User: How can a nanobody grip a site where charged, flexible side chains lie among greasy ones? The target is the addiction module toxin RelE from Candidatus Nomurabacteria.

Target sequence: MLECKNMEIETVNKNIDDFLKNLEPTTNARTLRIIDFLSNYNYKLGLPYSRSLHDGLFELRIIGKKQVRIIYCFYNNKIYLLHGFVKKQNKIPKKDIDLAIERKNLLI

Starting nanobody: EVQLVESGGGLVQPGGSLRLSCAASGFTFSDAMMAWFRQAPGKEREFVAESLMEDVAFYGASVVGRFTMSRDDSKNTVYLQMNSLRAEDTAVYYCAAAVWDDNDDGFQYWGQGTLVTVSS

In silico complex, binder last:
Amino acid sequence: MLECKNMEIETVNKNIDDFLKNLEPTTNARTLRIIDFLSNYNYKLGLPYSRSLHDGLFELRIIGKKQVRIIYCFYNNKIYLLHGFVKKQNKIPKKDIDLAIERKNLLI
Amino acid sequence: EVQLVESGGGLVQPGGSLRLSCAASGFTFSDAMMAWFRQAPGKEREFVAESLMEDVAFYGASVVGRFTMSRDDSKNTVYLQMNSLRAEDTAVYYCAAAVWDDNDDGFQYWGQGTLVTVSS
């Protein structure tokens, strides 16, 4: 469980929880540290760790042996982790963006 | 014209200390993830440290507690303070930079390396 001193982190559903749990242990540890970093810096977090996408979405980048991406948003003064995946291609696949949008829309 | 230039390597006795520097140019330094890697003879390149933010860094298990990475954005320079050095720390140490690029993930830019030898 991440310690939320600044902004709370929530996963939007079991799918993102399972993604995080199923990461290889070293990748998981690094991902959790970057998520904690996001909680502490919230809106202030920027390049090279995060960037704004569109429709209120943000992309969190975890560089390592596996190229982990987490799409997230801000809602009701919390950070919601919407979708996680391992990037195997240079671009974020449209399906992953669309899934994140769908999940964000369920919050509103 | 991205350049990463390491310096500060040399011969040091076990238990000693050494400070490496890496001067960077050719990119927006504050937008880059900066890291140190090392490669010992006959081994694969090993992650050493990465600067997440000023005074915030992530370390490889083999060096945590002994090495400290820092950055000085006003000089476009990162540092690696190596304390309590051991023979197994002998390696060529590389500075690396990762900029955000939709087409490339990982560290795109590498220095030439600086040799650290820990020996009696």
């Amino acid at each position: 469980m991440l310690e939320c001193k600044n902004m709370e982190i929530e996963t939007v559903n079991k799918n993102i929880d399972d993604f995080l749990k199923n990461l290889e242990p070293t990748t998981n540890a690094r991902t959790l540290r970057i998520i904690d970093f996001l909680s502490n810096y919230n809106y202030k977090l920027g390049l090279p760790y995060s960037r704004s996408l569109h429709d209120g979405l943000f992309e969190l980048r975890i560089i390592g042996k596996k190229q982990v991406r987490i799409i997230y948003c801000f809602y009701n003064n919390k950070i919601y982790l919407l979708h996680g995946f391992v990037k195997k291609q240079n671009k974020i696949p449209k399906k992953d963006i669309d899934l994140a949008i769908e999940r964000k829309n369920l919050l509103i | 014209e991205v350049q990463l230039v390491e310096s500060g390597g040399g011969l040091v006795q076990p238990g000693g200390s050494l400070r490496l520097s890496c001067a960077a140019s050719g990119f927006t330094f504050s937008d880059a993830m900066m890291a140190w890697f090392r490669q010992a003879p006959g081994k694969e390149r090993e992650f050493v440290a990465e600067s997440l933010m000023e005074d915030v860094a992530f370390y490889g298990a083999s060096v945590v507690g002994r090495f400290t990475m820092s950055r000085d954005d006003s000089k476009n320079t990162v540092y690696l303070q190596m304390n309590s050095l051991r023979a197994e720390d002998t390696a060529v140490y590389y500075c690396a930079a990762a900029v955000w690029d939709d087409n490339d993930d990982g560290f795109q830019y590498w220095g030439q390396g600086t040799l650290v030898t820990v020996s009696s």

Reply: It has to cover nonpolar surface while compensating any charges it takes out of water. In the starting model, CDR2 meets the target's helix around R30 and F37 and its loop at Y49, while CDR3 reaches the basic target residues R51, R61, R69 and K87. Numbering is sequential along each chain, and all replacements are in the binder. Every structure and binding outcome here is predicted, with nothing measured.

User: What happens with E50Y, L52G and V56I together?

Reply: Predicted binding is much weaker. Originally, binder E50 forms a salt bridge with target R30, L52 rests against target I34, F37 and Y49, and V56 touches target F37. Tyrosine cannot keep that charge pair, but the mutant has no reliable pose and no single replacement can be blamed. The starting design remains the parent sequence, the best so far.

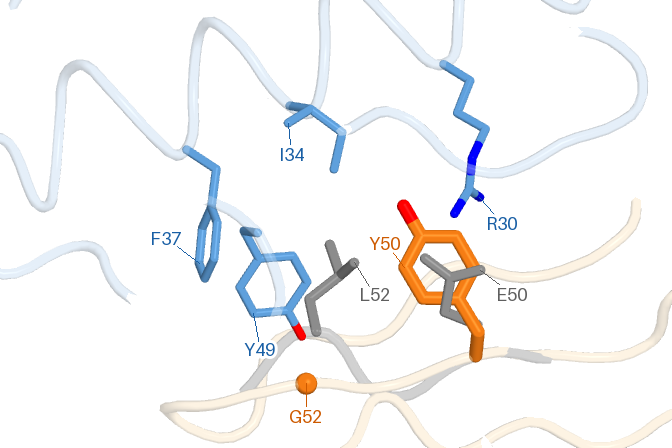
L52G and E50Y overlaid on the parent pose near target R30, I34, F37 and Y49, with old side chains gray, new ones orange and target residues blue. The close-ups each come from a single predicted structure, whose polar contacts are dashed; the description keeps to bonds found in a majority of the models.

User: What about N103D?

Reply: The predicted effect is negative. Binder N103, in CDR3, only grazes target N90, and the aspartate mutant cannot be placed with confidence. So faint a contact does not explain the loss.

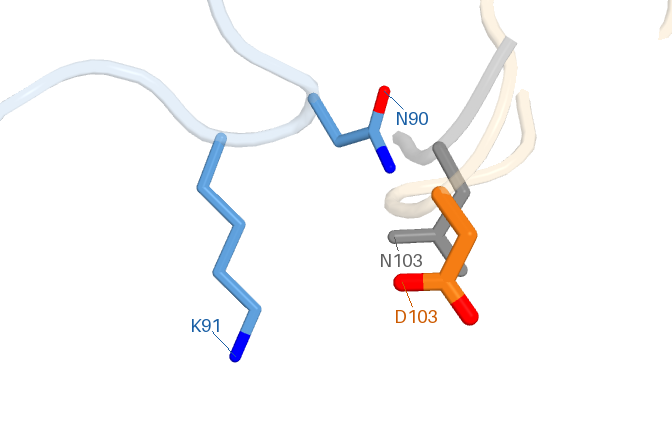
N103D beside target N90 and K91.

User: And M53W, D102E and D105L?

Reply: This combination is predicted to improve binding, and it becomes the parent sequence. Binder M53 lay against target F37 and Y41. The larger W53 covers target Y41, L45 and Y49, hydrogen bonding to Y41 and, through backbone, to Y49.

In CDR3, position 102 trades a salt bridge with target R51 for a backbone hydrogen bond to target N90. L105 gives up the aspartate's salt bridges with target R61, R69 and K87 and lies along the target loop from K87 to N90. Binder D104 takes over the pairing with R61, and N103 hydrogen bonds to target N90. The credit belongs to the group.

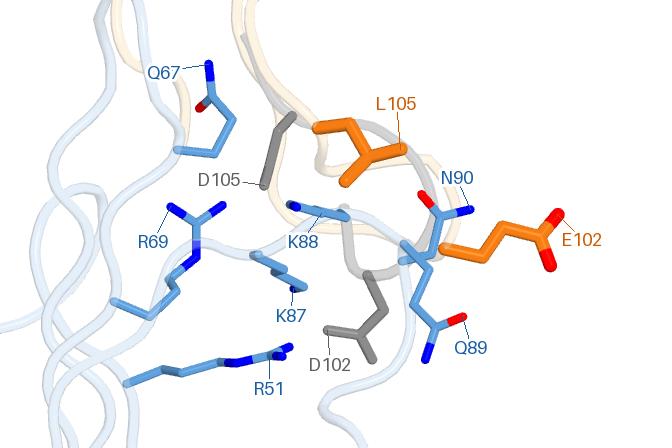
D105L and D102E among target R51, R69 and the K87 to N90 loop.

User: How does D104L fare?

Reply: It is predicted to impair binding severely. In the parent sequence, binder D104 pairs with target R61, R69 and K87, and also makes a backbone hydrogen bond to R69. The mutant has no dependable pose, probably because leucine leaves those clustered positive charges without a partner.

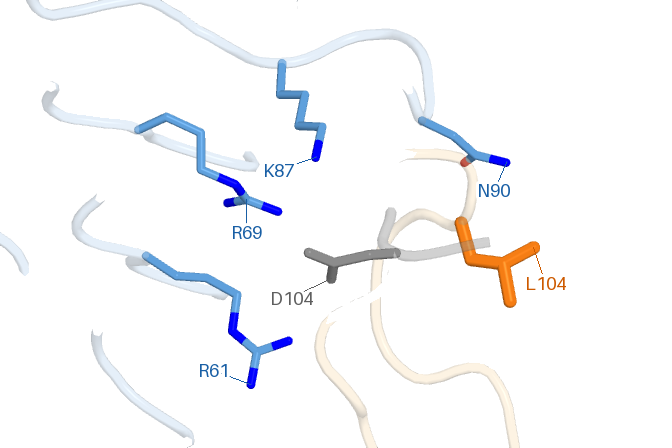
D104L overlaid on the parent pose near target R61, R69 and K87.

User: What do S30W, W53L and V56W do?

Reply: Their predicted effect is strongly negative. Binder S30 only brushes target L47 and P48, and V56 is at the edge of target R33 and F37, while W53 is well engaged with target Y41, L45 and Y49. Losing that ring could matter, as could crowding by the new tryptophans. With no trustworthy pose, the causes cannot be separated.

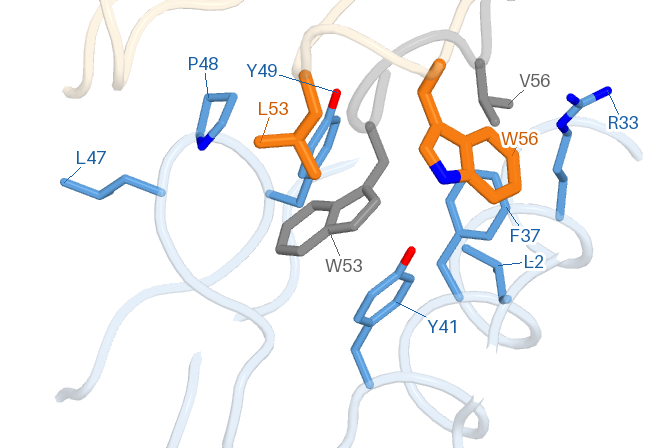
W53L and V56W overlaid on the parent pose near target R33, F37, Y41 and Y49.

User: What follows from G106Y?

Reply: Predicted binding becomes far weaker, with no settled pose. Binder G106 hardly meets target I63 and Q67. Glycine allows backbone angles that other residues resist, so its role may be to shape CDR3.

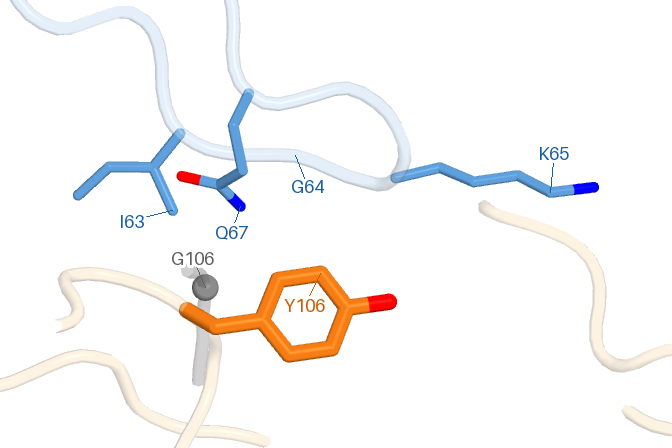
G106Y near target I63, K65 and Q67.

User: And A57V?

Reply: It is predicted to impair binding. Binder A57, in CDR2, has only marginal contact with target R33, and the valine mutant's placement is uncertain. The contacts offer no explanation.

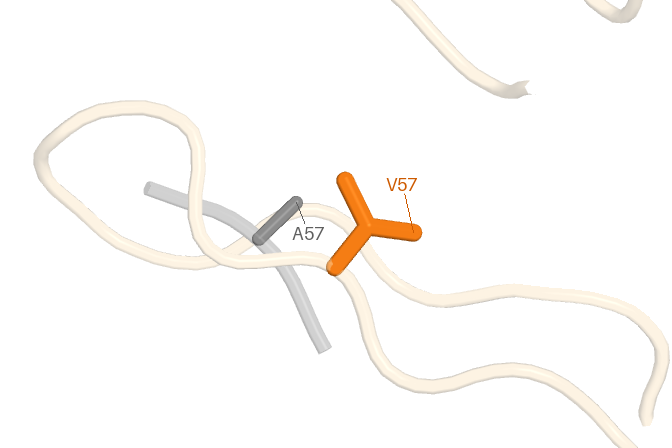
A57V, with no target residue close enough to be drawn.

User: What does L52G do alone?

Reply: Predicted binding is much stronger, and this mutant becomes the parent sequence. Binder L52 sat against target R33, F37 and Y49. Glycine gives up that packing but keeps the backbone hydrogen bond to Y49. Next door, binder W53 gains contact with target G46 and a hydrogen bond to the backbone of target L47. Binder F58 shifts from target R30 to R33, and L105 leaves target N90.

Removing the side chain seems to let CDR2 seat better. The first mutant also carried L52G, in a different background, which shows how a combination can hide a useful replacement.

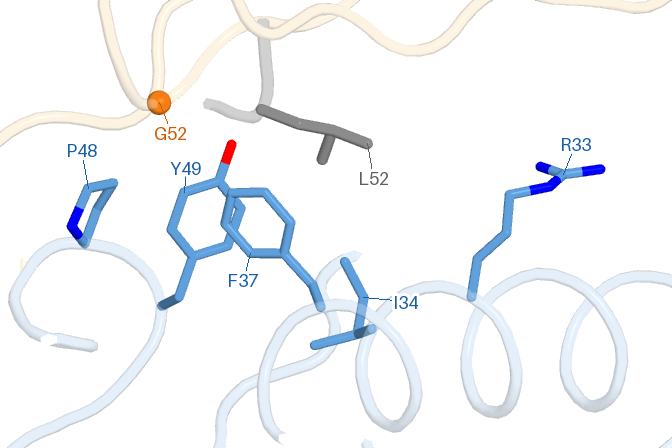
L52G beside target R33, F37, P48 and Y49.

User: What if that position takes G52E?

Reply: The predicted effect is large and negative. The nanobody adopts a different pose, where E52 forms a salt bridge with target R69 in place of glycine's backbone bond to target Y49. Glutamate probably fits poorly in the original spot, and a new charge pair need not mean a better complex.

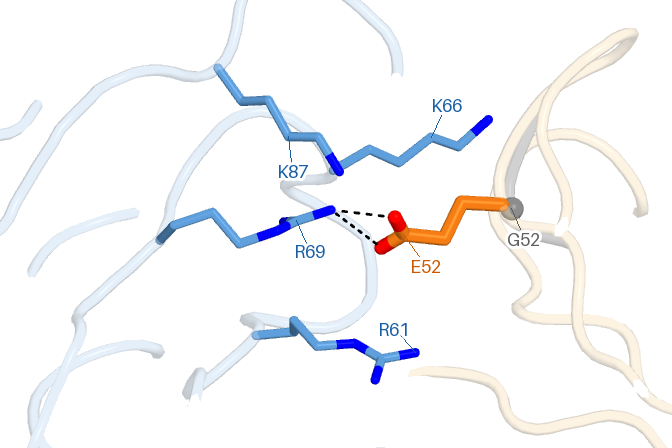
G52E, with the binders superimposed, near target R61, K66, R69 and K87.

User: How about F58L, W100F and G106S?

Reply: Together they are predicted to impair binding heavily, and no convincing pose emerges. Binder F58 touches target R33 and I34, W100 spreads over target L47 through R51 plus E59 and R61, and G106 skims target I63 and Q67. Smaller side chains at 58 and 100 would cover less surface, and serine may restrict the loop, but their separate effects are unknown.

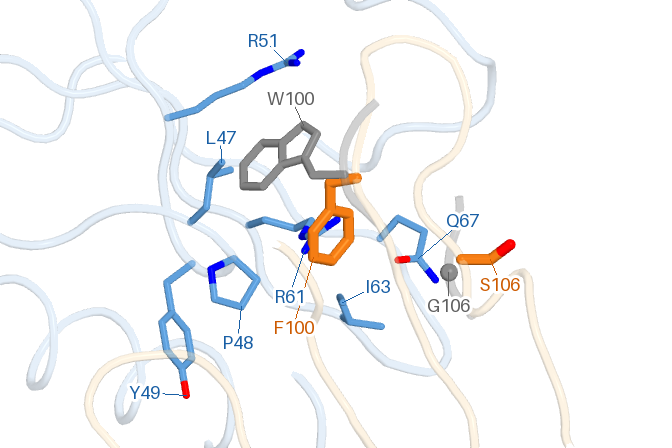
W100F and G106S overlaid on the parent pose near target L47, Y49, R51, R61 and I63.

User: And G52Y?

Reply: Predicted binding is far weaker. Binder G52 holds target Y49 through backbone, whereas the tyrosine mutant finds no reliable placement. Leucine, glutamate and tyrosine all trail glycine here, suggesting that space matters more than side-chain chemistry.

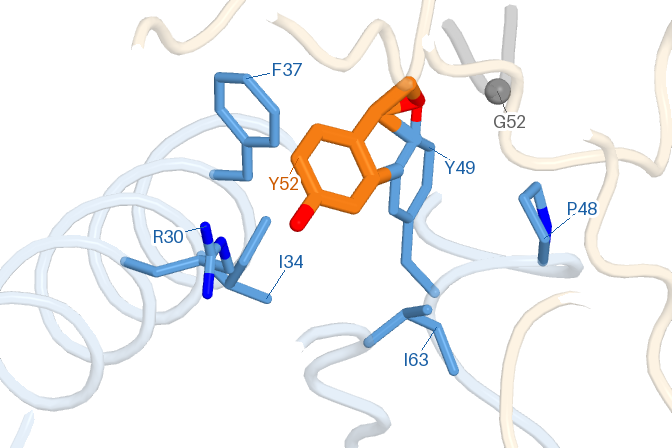
G52Y near target R30, I34, F37 and Y49.

User: What does G106P give?

Reply: A strongly negative predicted effect. Proline packs against target Q67, which glycine scarcely reached. Binder D104 gains packing with target K87 but loses its backbone hydrogen bond to target R69, and L105 comes off K87. As with tyrosine, the likely cost is a disturbed loop shape.

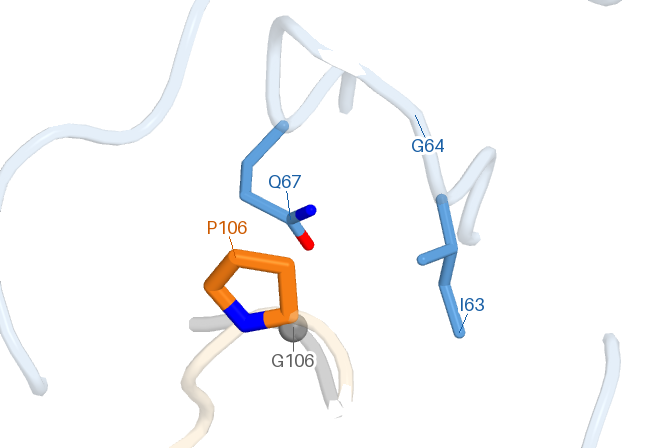
G106P beside target I63, G64 and Q67.

User: What about F58W?

Reply: It is predicted to improve binding and is carried into the parent sequence. Binder F58 touched target R33 and I34, while W58 lies against target R30 and R33. A broad, electron-rich indole suits arginine side chains, which may explain the gain even though binder N103 loses its hydrogen bond to target N90.

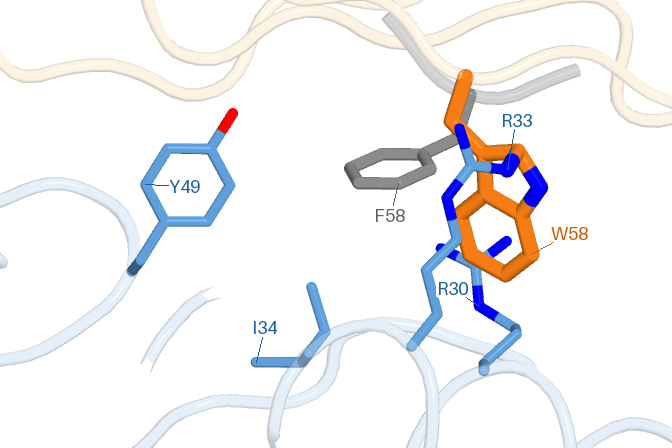
F58W among target R30, R33, I34 and Y49.

User: And S51T, A98M and D104N together?

Reply: Predicted binding is much weaker, and the pose is unresolved. Binder S51 makes only light contact with target Y49, as A98 does with target R61 and I63. Asparagine resembles D104 in shape but lacks the charge that pairs with target R61, R69 and K87. That is a plausible cause, though the added bulk at 51 or 98 could contribute.

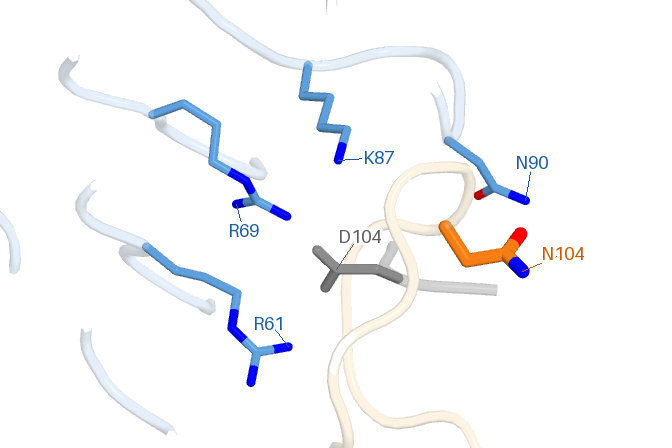
D104N overlaid on the parent pose near target R61, R69 and K87.

User: How does D104L behave in the current parent sequence?

Reply: The predicted effect is again strongly negative. Binder D104 sits near the like-charged target E59, but its salt bridges with target R61, R69 and K87 appear to outweigh that repulsion. Leucine keeps no consistent target contact. The binder also loses W100's contact with target Y49, E102's bond to target N90 and L105's contact with target K88, suggesting that the aspartate steadies the loop.

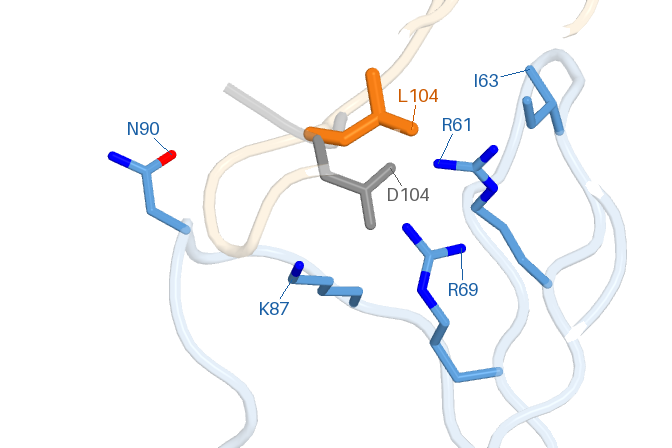
D104L near target R61, I63, R69 and K87.

User: What does F107Y do?

Reply: Predicted binding is essentially unchanged, so the parent sequence keeps F107. Either ring rests on target I63, and the hydroxyl adds no evident interaction. Binder L105 loses contact with target K88 at little apparent cost.

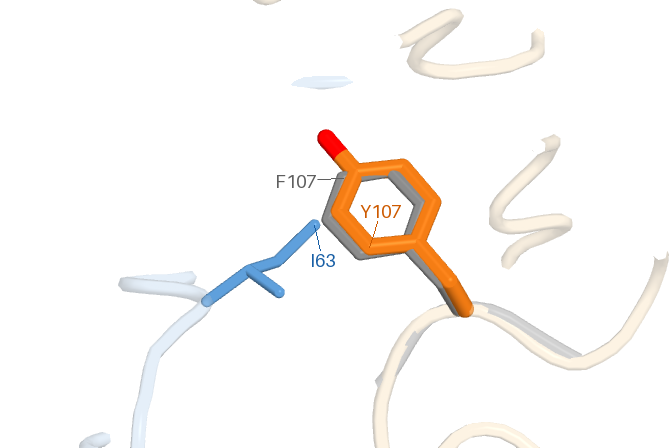
F107Y beside target I63.

User: Which design comes out best overall?

Reply: The one carrying L52G, M53W, F58W, D102E and D105L. Its predicted binding is much stronger than the starting design's, and its interface is modelled with confidence.

Final nanobody: EVQLVESGGGLVQPGGSLRLSCAASGFTFSDAMMAWFRQAPGKEREFVAESGWEDVAWYGASVVGRFTMSRDDSKNTVYLQMNSLRAEDTAVYYCAAAVWDENDLGFQYWGQGTLVTVSS

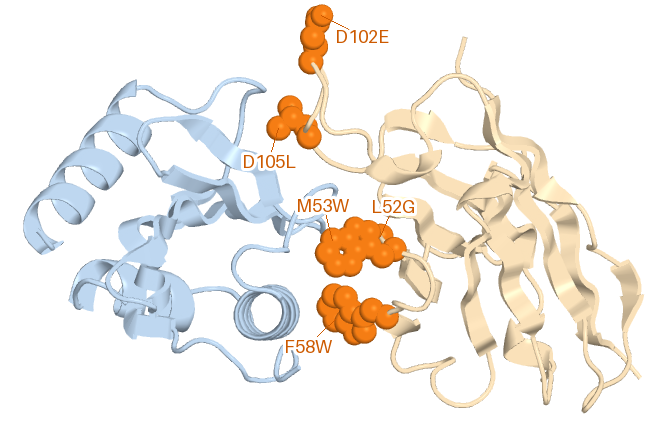
The whole final complex, with the target pale blue, the binder pale orange and side chains that differ from the start as orange spheres.

User: What does this target want from a binder?

Reply: In CDR2, the predictions favor glycine at 52, bonded through backbone to target Y49, and tryptophan at 58 against target R30 and R33. Between them, binder W53 fills the patch formed by target F37, Y41, L45 and Y49, and nearby E50 pairs with target R30, although neither position is tested alone.

In CDR3, they favor aspartate at 104 for target R61, R69 and K87, glycine at 106, and phenylalanine or tyrosine at 107 on target I63. The model also has binder W100 spanning target L47 to R51, E102 bonded to target N90 and L105 along target K87 to Q89, each changed only in combinations.

The predictions argue against bulk at 52, losing the charge at 104 and replacing glycine at 106. They also disfavor A57V and N103D, so a position that scarcely touches the target is not necessarily free to change.